Interviewer: What surface does this minibinder cover on its target, the ribonuclease P protein component from a Flavobacteriales bacterium?

The target sequence is MSKHTFGKSHRLKSKKQIEWLFVEGNSFIEFPLRVVWLCTEATESSVQIAFSISKKSLPKAVHRNHVKRLLRDSYRRQNQALKSMVHEKGKQLQMMFIFLDKQLWKYHDLDNKISVTLKRLQEEL

The starting binder is NIAEDIVDDIFEKGEEKGIDPIPAIKIFFKLLYLSKKERKEFFKELKELAKINEEYKKLYKILKKLYKKYKDKYKENNQ

Here is the predicted structure of the unmutated complex.
Amino acid sequence: MSKHTFGKSHRLKSKKQIEWLFVEGNSFIEFPLRVVWLCTEATESSVQIAFSISKKSLPKAVHRNHVKRLLRDSYRRQNQALKSMVHEKGKQLQMMFIFLDKQLWKYHDLDNKISVTLKRLQEEL
Amino acid sequence: NIAEDIVDDIFEKGEEKGIDPIPAIKIFFKLLYLSKKERKEFFKELKELAKINEEYKKLYKILKKLYKKYKDKYKENNQ
Repeated sequence: MSKHTFGKSHRLKSKKQIEWLFVEGNSFIEFPLRVVWLCTEATESSVQIAFSISKKSLPKAVHRNHVKRLLRDSYRRQNQALKSMVHEKGKQLQMMFIFLDKQLWKYHDLDNKISVTLKRLQEEL
Repeated sequence: NIAEDIVDDIFEKGEEKGIDPIPAIKIFFKLLYLSKKERKEFFKELKELAKINEEYKKLYKILKKLYKKYKDKYKENNQ
């Protein structure tokens, strides 16, 4: 069966989607993450996410790619409750998780922050 | 994609100047779709606020610099 749970339909990619997310969306901080999110009514429910790490935070691309991979893996492992809630409510959710720190984090610590962040998002829906 | 580059750049600049980048990004994306007349008026008004408020001064500097940097690139991406 599919080895990829994070596909094209789940990734926030388009210029216009990102514009809309920041123009109409909401945000909060769960350090080391700044979370920007937008929840709207939809005929077909969906959850899309992008992960961003600025060059100022982590100047080396290997480090940015490493953090991005850890965030993706943790999100993929923990997103089912959020996806189910969005589906039950008949909504579309778009998100961007922005890594703010200037140092690498251990997976376990990032995993805990993703957990808290996803719980908070569910409370905000 | 260019929208992600803009987001990253404003986060970087906001961190440097100690301002919340989220409102700046929101305003910047709105700026890109204003007419030339509307955009000139916006910057004129913001410049006046910048004279009496340090936070608006920081915002003015960020938005003016980034608009110069990205205006032509953004148009190319829309073609």

Designer: It covers a target helix bearing K15, I18, E19, F22 and V23, the neighbouring strands with R34, S52, M96 and I98, and loop residues such as K56 and L100. The binder meets them with its first, second and fourth helices. All structures and outcomes here are computed, not measured.

Interviewer: What happens in the first step, with E16F and F29R?

Designer: The design ranks far worse, and no reliable binding pose emerges. In the starting binder, first-helix E16 forms a salt bridge with target K56, while second-helix F29 lies against target E19 and F22. Losing a charge pair and putting a charge beside an aromatic ring could each do harm. The starting design remains the template, the best so far, on which the next step builds.

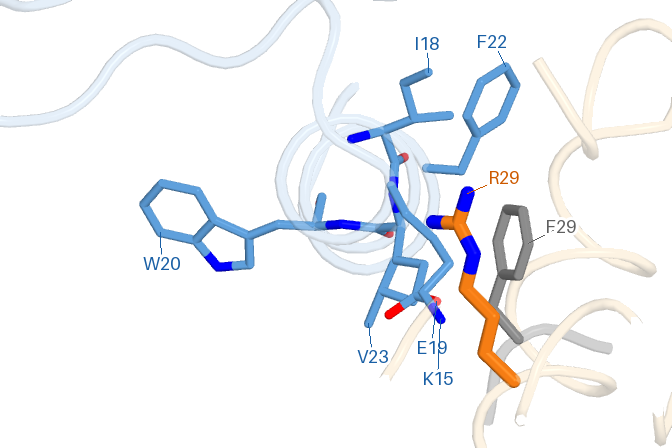
F29R, with the variant laid onto the earlier pose near target E19, F22 and V23, showing the old side chain in gray, the new in orange and target residues in blue. In every panel, a dashed line is a polar contact in that particular model; the description keeps to bonds found in a majority of the models.

Interviewer: What about E4M with L66M?

Designer: This pair ranks better and becomes the template. In the first helix, E4 rests against target I18, whereas M4 reaches both I18 and M96. A flexible, nonpolar side chain plausibly suits that hydrophobic patch better than a carboxylate. Position 66, in the fourth helix, has no lasting target contact either way, though its contribution cannot be excluded.

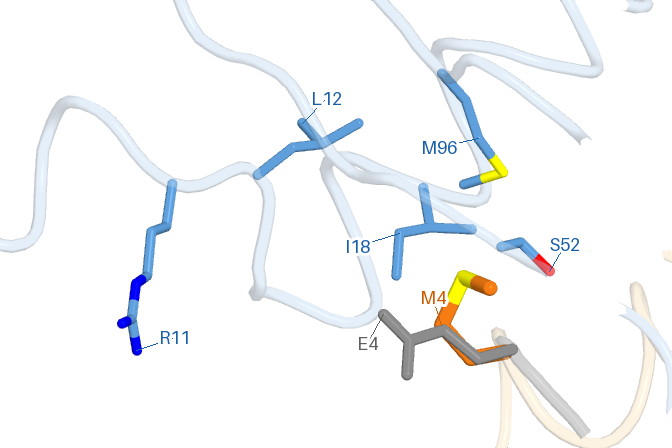
E4M beside target I18, S52 and M96.

Interviewer: And E15W with I22F?

Designer: That ranks far worse. In the first helix, W15 trades the glutamate's contact with target K56 and salt bridge to K102 for contact with L100. In the second helix, I22 touches target F22 and R34, and the phenylalanine adds target N26, S27 and V36. However, binder K26 loses its hydrogen bond to the target V23 backbone, so the extra bulk may be displacing the helix.

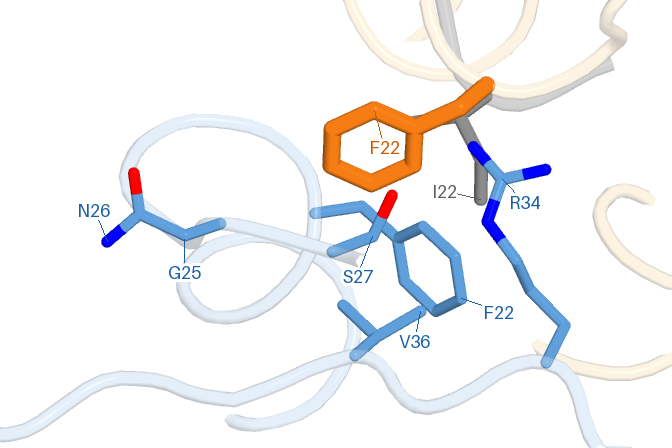
I22F among target F22, N26, S27, R34 and V36.

Interviewer: How do E12N and N78F fare?

Designer: The ranking is about the same, so neither is kept. First-helix position 12 stays against target K56, while its hydrogen bond moves from the K55 backbone to S54. In the fourth helix, F78 gives up the asparagine's hydrogen bond to target K15 and leans on K16. Both positions seem to allow alternatives.

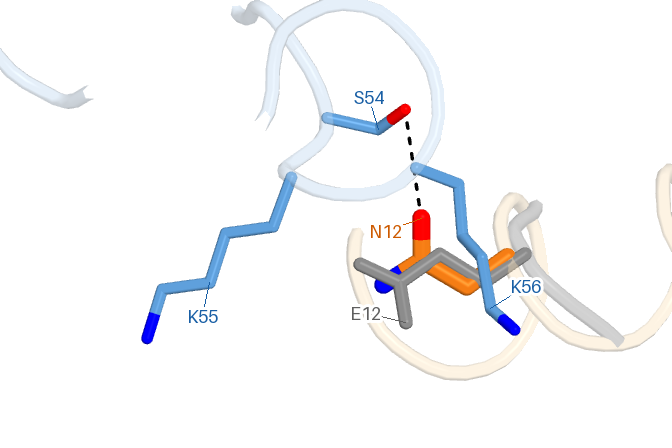
E12N next to target S54, K55 and K56.

Interviewer: What do D8E and E15M do?

Designer: Together they rank better, and both join the template. In the first helix, the longer E8 keeps the aspartate's hydrogen bond to target S52. M15 drops the glutamate's contacts with target K56 and K102 and finds no stable replacement. Elsewhere, binder K26 gains contact with target F22. The binder may sit a little differently, but the contacts do not show which mutation helps.

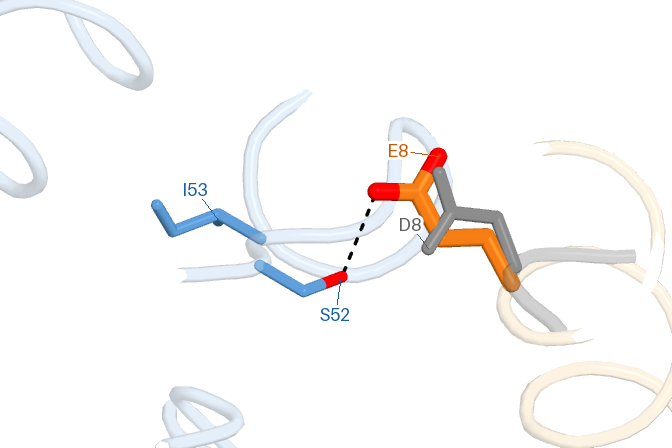
D8E near target S52 and I53.

Interviewer: What comes of I22W and Y33H?

Designer: The result ranks far worse. Both are in the second helix. W22 keeps the isoleucine's contacts with target F22 and S27 but exchanges R34 for V36. H33 retains the hydrogen bond to target E19 without the tyrosine's close packing there. Both aromatic replacements at binder position 22 accompany large drops, suggesting limited room, although neither is tested alone.

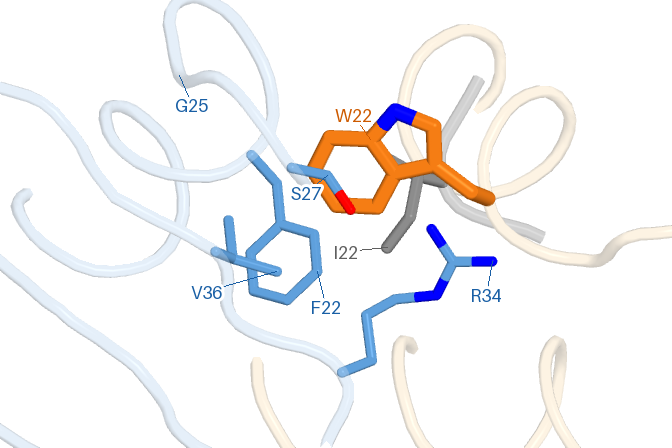
I22W among target F22, S27, R34 and V36.

Interviewer: And P21I with I27T?

Designer: They rank far worse than the template. Both sit in the second helix, where P21 only grazes target R34, and I21, I27 and T27 make no persistent target contact. The losses appear elsewhere: binder D20 loses its salt bridge to target R34, and binder F11 leaves target L100. Proline restricts the backbone, so it may shape the turn that positions D20.

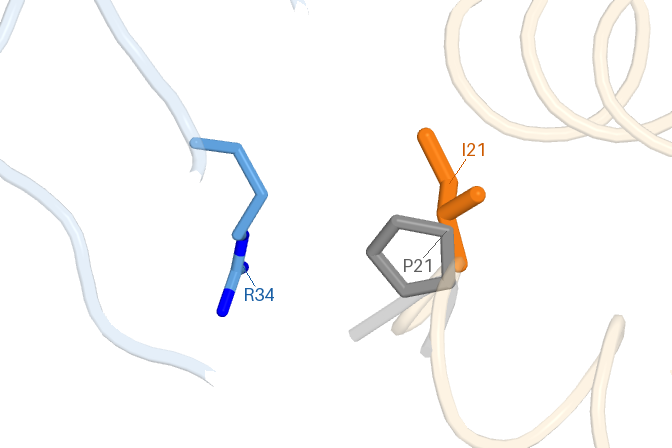
P21I near target R34.

Interviewer: Where do F11T and N78D land?

Designer: They rank about level with the template, which stays. First-helix F11 lies across target R34, I98 and L100, while the small T11 merely brushes I98. D78 replaces a hydrogen bond to target K15 with a glancing contact, and binder E8 loses its bond to target S52. The contacts do not explain why these losses cost so little.

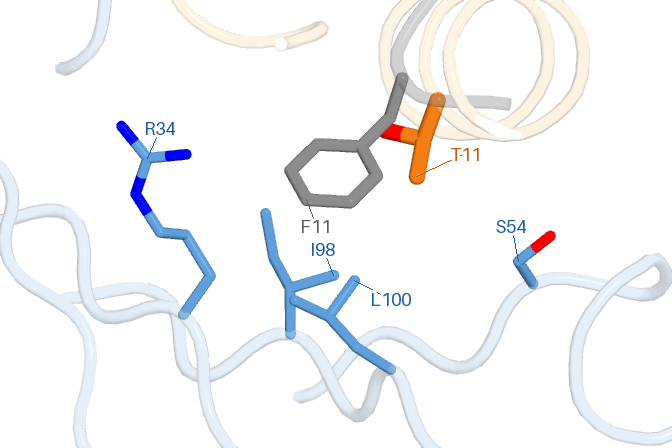
F11T facing target R34, I98 and L100.

Interviewer: What if P21I is paired with N78D?

Designer: That combination ranks far worse. D78 now forms a salt bridge with target K15 in place of the hydrogen bond. But I21 again loses the proline's slight touch on target R34, and the links from binder D20 to R34 and binder F11 to target L100 vanish again. Since N78D is tolerated in the previous step, losing the proline is the likelier cause.

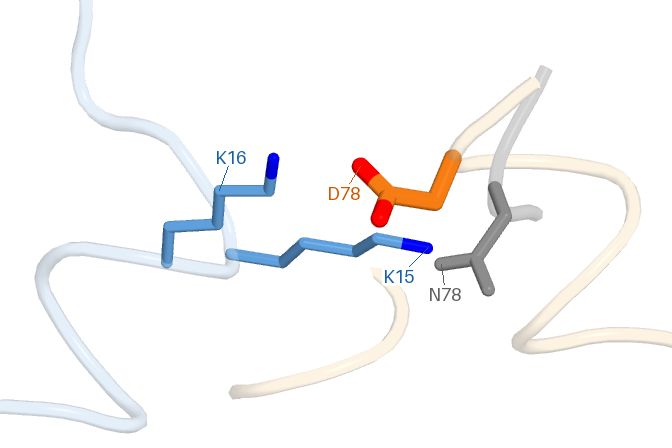
N78D beside target K15 and K16.

Interviewer: How about F29Y and Y74W?

Designer: These rank worse. Y29 stays against target E19 but moves from F22 to V23. In the fourth helix, W74 keeps the tyrosine's contact with target K15 while losing its packing and hydrogen bond with E19. Binder K26 also loses target F22, and binder K30 loses target V23. The added hydroxyl and the larger ring could each disturb the fit along the target helix.

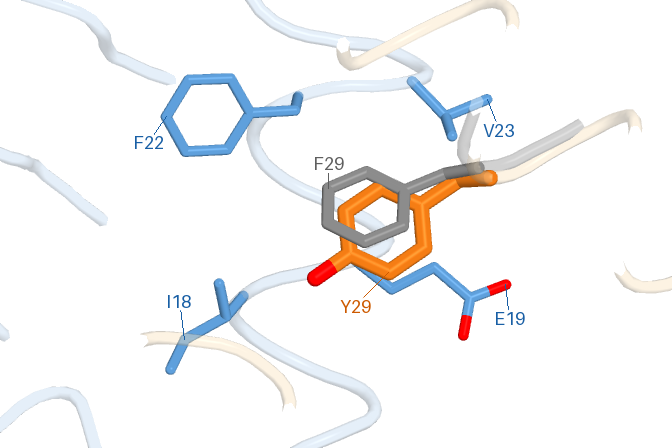
F29Y alongside target E19, F22 and V23.

Interviewer: What is the effect of Y33K and K75L?

Designer: The ranking hardly changes, and they are not carried forward. K33 replaces the tyrosine's hydrogen bond and packing against target E19 with a salt bridge, plausibly an even trade. Fourth-helix position 75 has no sustained target contact before or after. Binder E12 gains contact with target S54 and a hydrogen bond to the K55 backbone, without evident benefit.

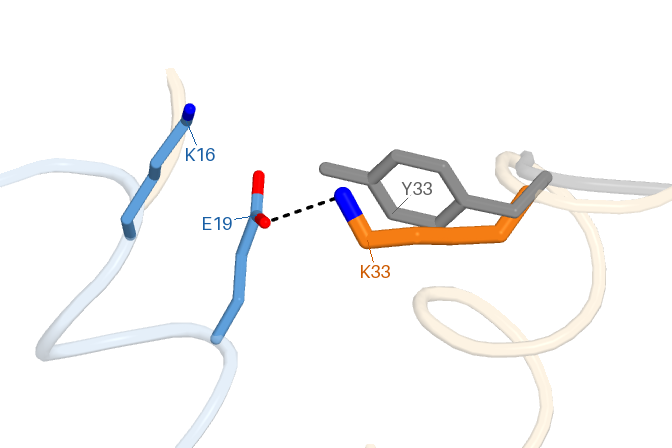
Y33K near target K16 and E19.

Interviewer: And F11Y with F29L?

Designer: This variant ranks far worse. Y11 keeps the phenylalanine's contacts with target R34, I98 and L100, and binder E12 gains a hydrogen bond to the target K55 backbone. L29 stays against target E19 but slips from F22 to V23. Losing the contact between aromatic rings is a plausible cause, though the new hydroxyl at position 11 may also cost something.

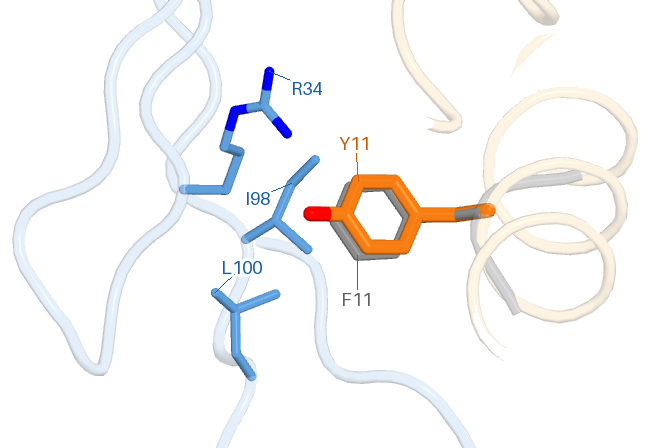
F11Y against target R34, I98 and L100.

Interviewer: What follows from A3G and F29V?

Designer: The design ranks far worse here too. First-helix A3 nestles against target K15 and I18, whereas G3 scarcely reaches K15, and glycine tends to weaken helices. V29, like leucine, keeps target E19 but swaps F22 for V23. Binder N1 shifts from the target K13 backbone to K15 and E19, and binder E12 gains target S54, but binder K30 and Y74 lose their hold on target V23 and K15 respectively. Both smaller side chains probably leave gaps.

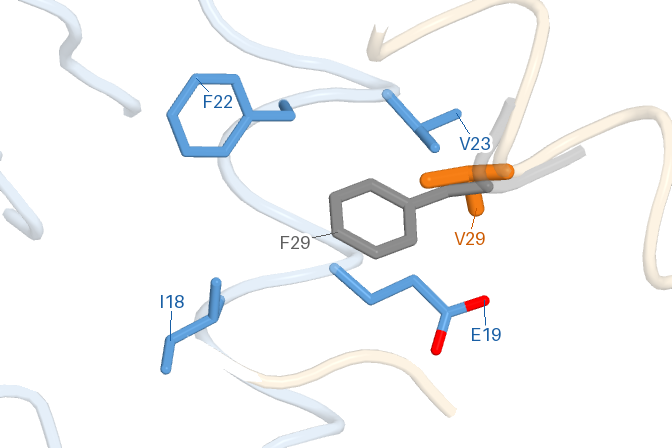
F29V near target I18, E19, F22 and V23.

Interviewer: How do E12S and F29W compare with the template?

Designer: They rank worse. S12 still touches target K56 but lacks the glutamate's hydrogen bond to S54. W29 preserves the contacts with target E19 and F22, yet binder K26 and K30 come away from target F22 and V23, as in the step with F29Y. A larger ring may hold its neighbours off the surface.

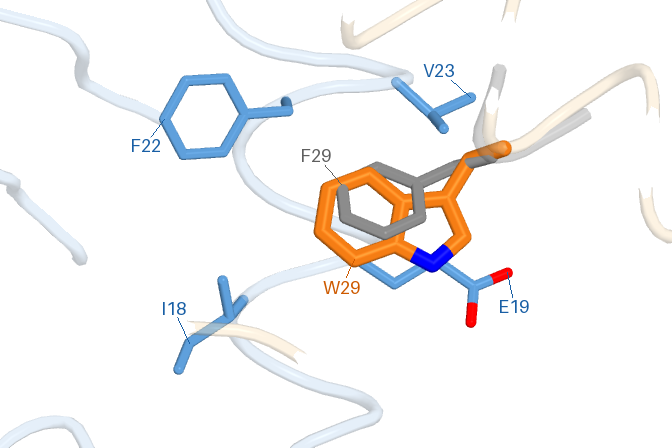
F29W alongside target E19, F22 and V23.

Interviewer: What about E8S and N78E?

Designer: The pair ranks much the same, so the template stands. The short S8 only skims target S52, losing the glutamate's hydrogen bond, while E78 turns the hydrogen bond with target K15 into a salt bridge. The effects may cancel, or both may be minor.

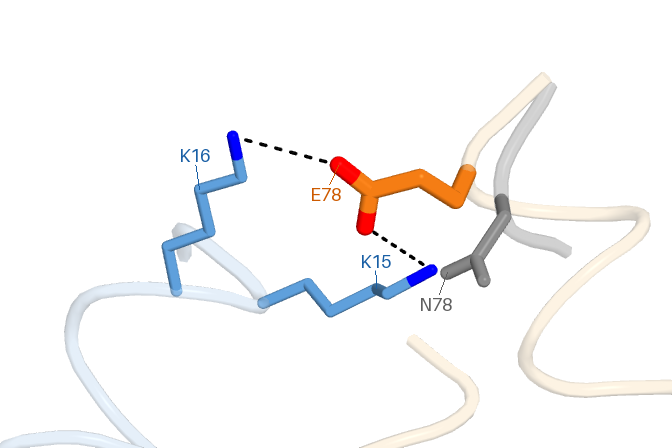
N78E beside target K15 and K16.

Interviewer: And P21D with N77D?

Designer: That step ranks far worse. In the fourth helix, D77 forms a salt bridge with target K15, where N77 makes a backbone hydrogen bond. D21 lacks even the proline's faint contact with target R34, and binder F11 and K26 lose target L100 and F22 respectively. With aspartate and isoleucine both accompanying large drops, the proline's backbone shape probably matters.

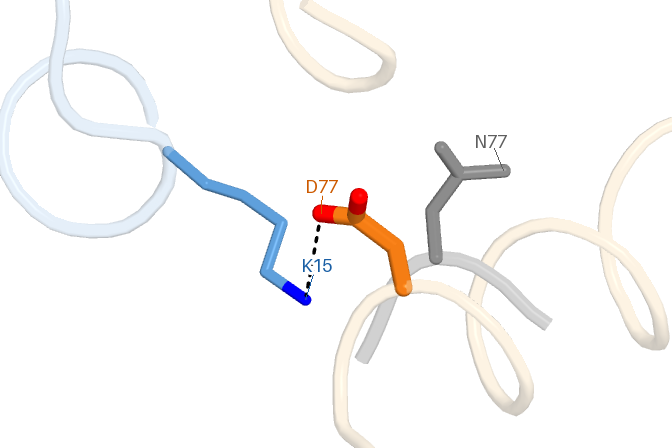
N77D next to target K15.

Interviewer: Which design is best overall?

Designer: The template carrying E4M, L66M, D8E and E15M. It ranks far better than the start, and its interface is predicted with confidence.

Its sequence is NIAMDIVEDIFEKGMEKGIDPIPAIKIFFKLLYLSKKERKEFFKELKELAKINEEYKKLYKILKKMYKKYKDKYKENNQ

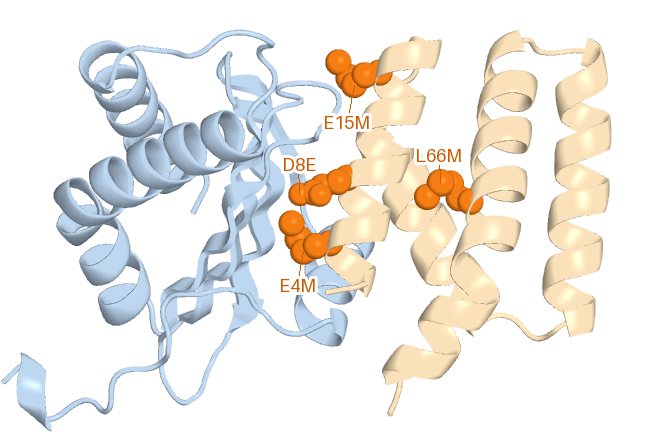
The final complex, with the target in pale blue, the binder in pale orange and the side chains that differ from the start as orange spheres.

Interviewer: So what does this target want from a binder?

Designer: The predictions favor a close, nonpolar fit around target I18 and F22, although paired mutations make each assignment an inference. On the binder, that means phenylalanine at 29, isoleucine at 22, methionine at 4 reaching target M96, and probably alanine at 3. Binder V7 and I25 also meet target F22 but are untested. Proline at 21 appears to support the interface, including the salt bridge from binder D20 to target R34.

Target E19 is well served by binder Y74 and by tyrosine or lysine at 33. Binder positions 8, 12 and 78 seem more forgiving, as does 11 with threonine, and position 15 needs no salt bridge. The predictions argue against replacing binder P21 or F29, against aromatic bulk at binder position 22, and against assuming that an added salt bridge to target K15 will make a better design.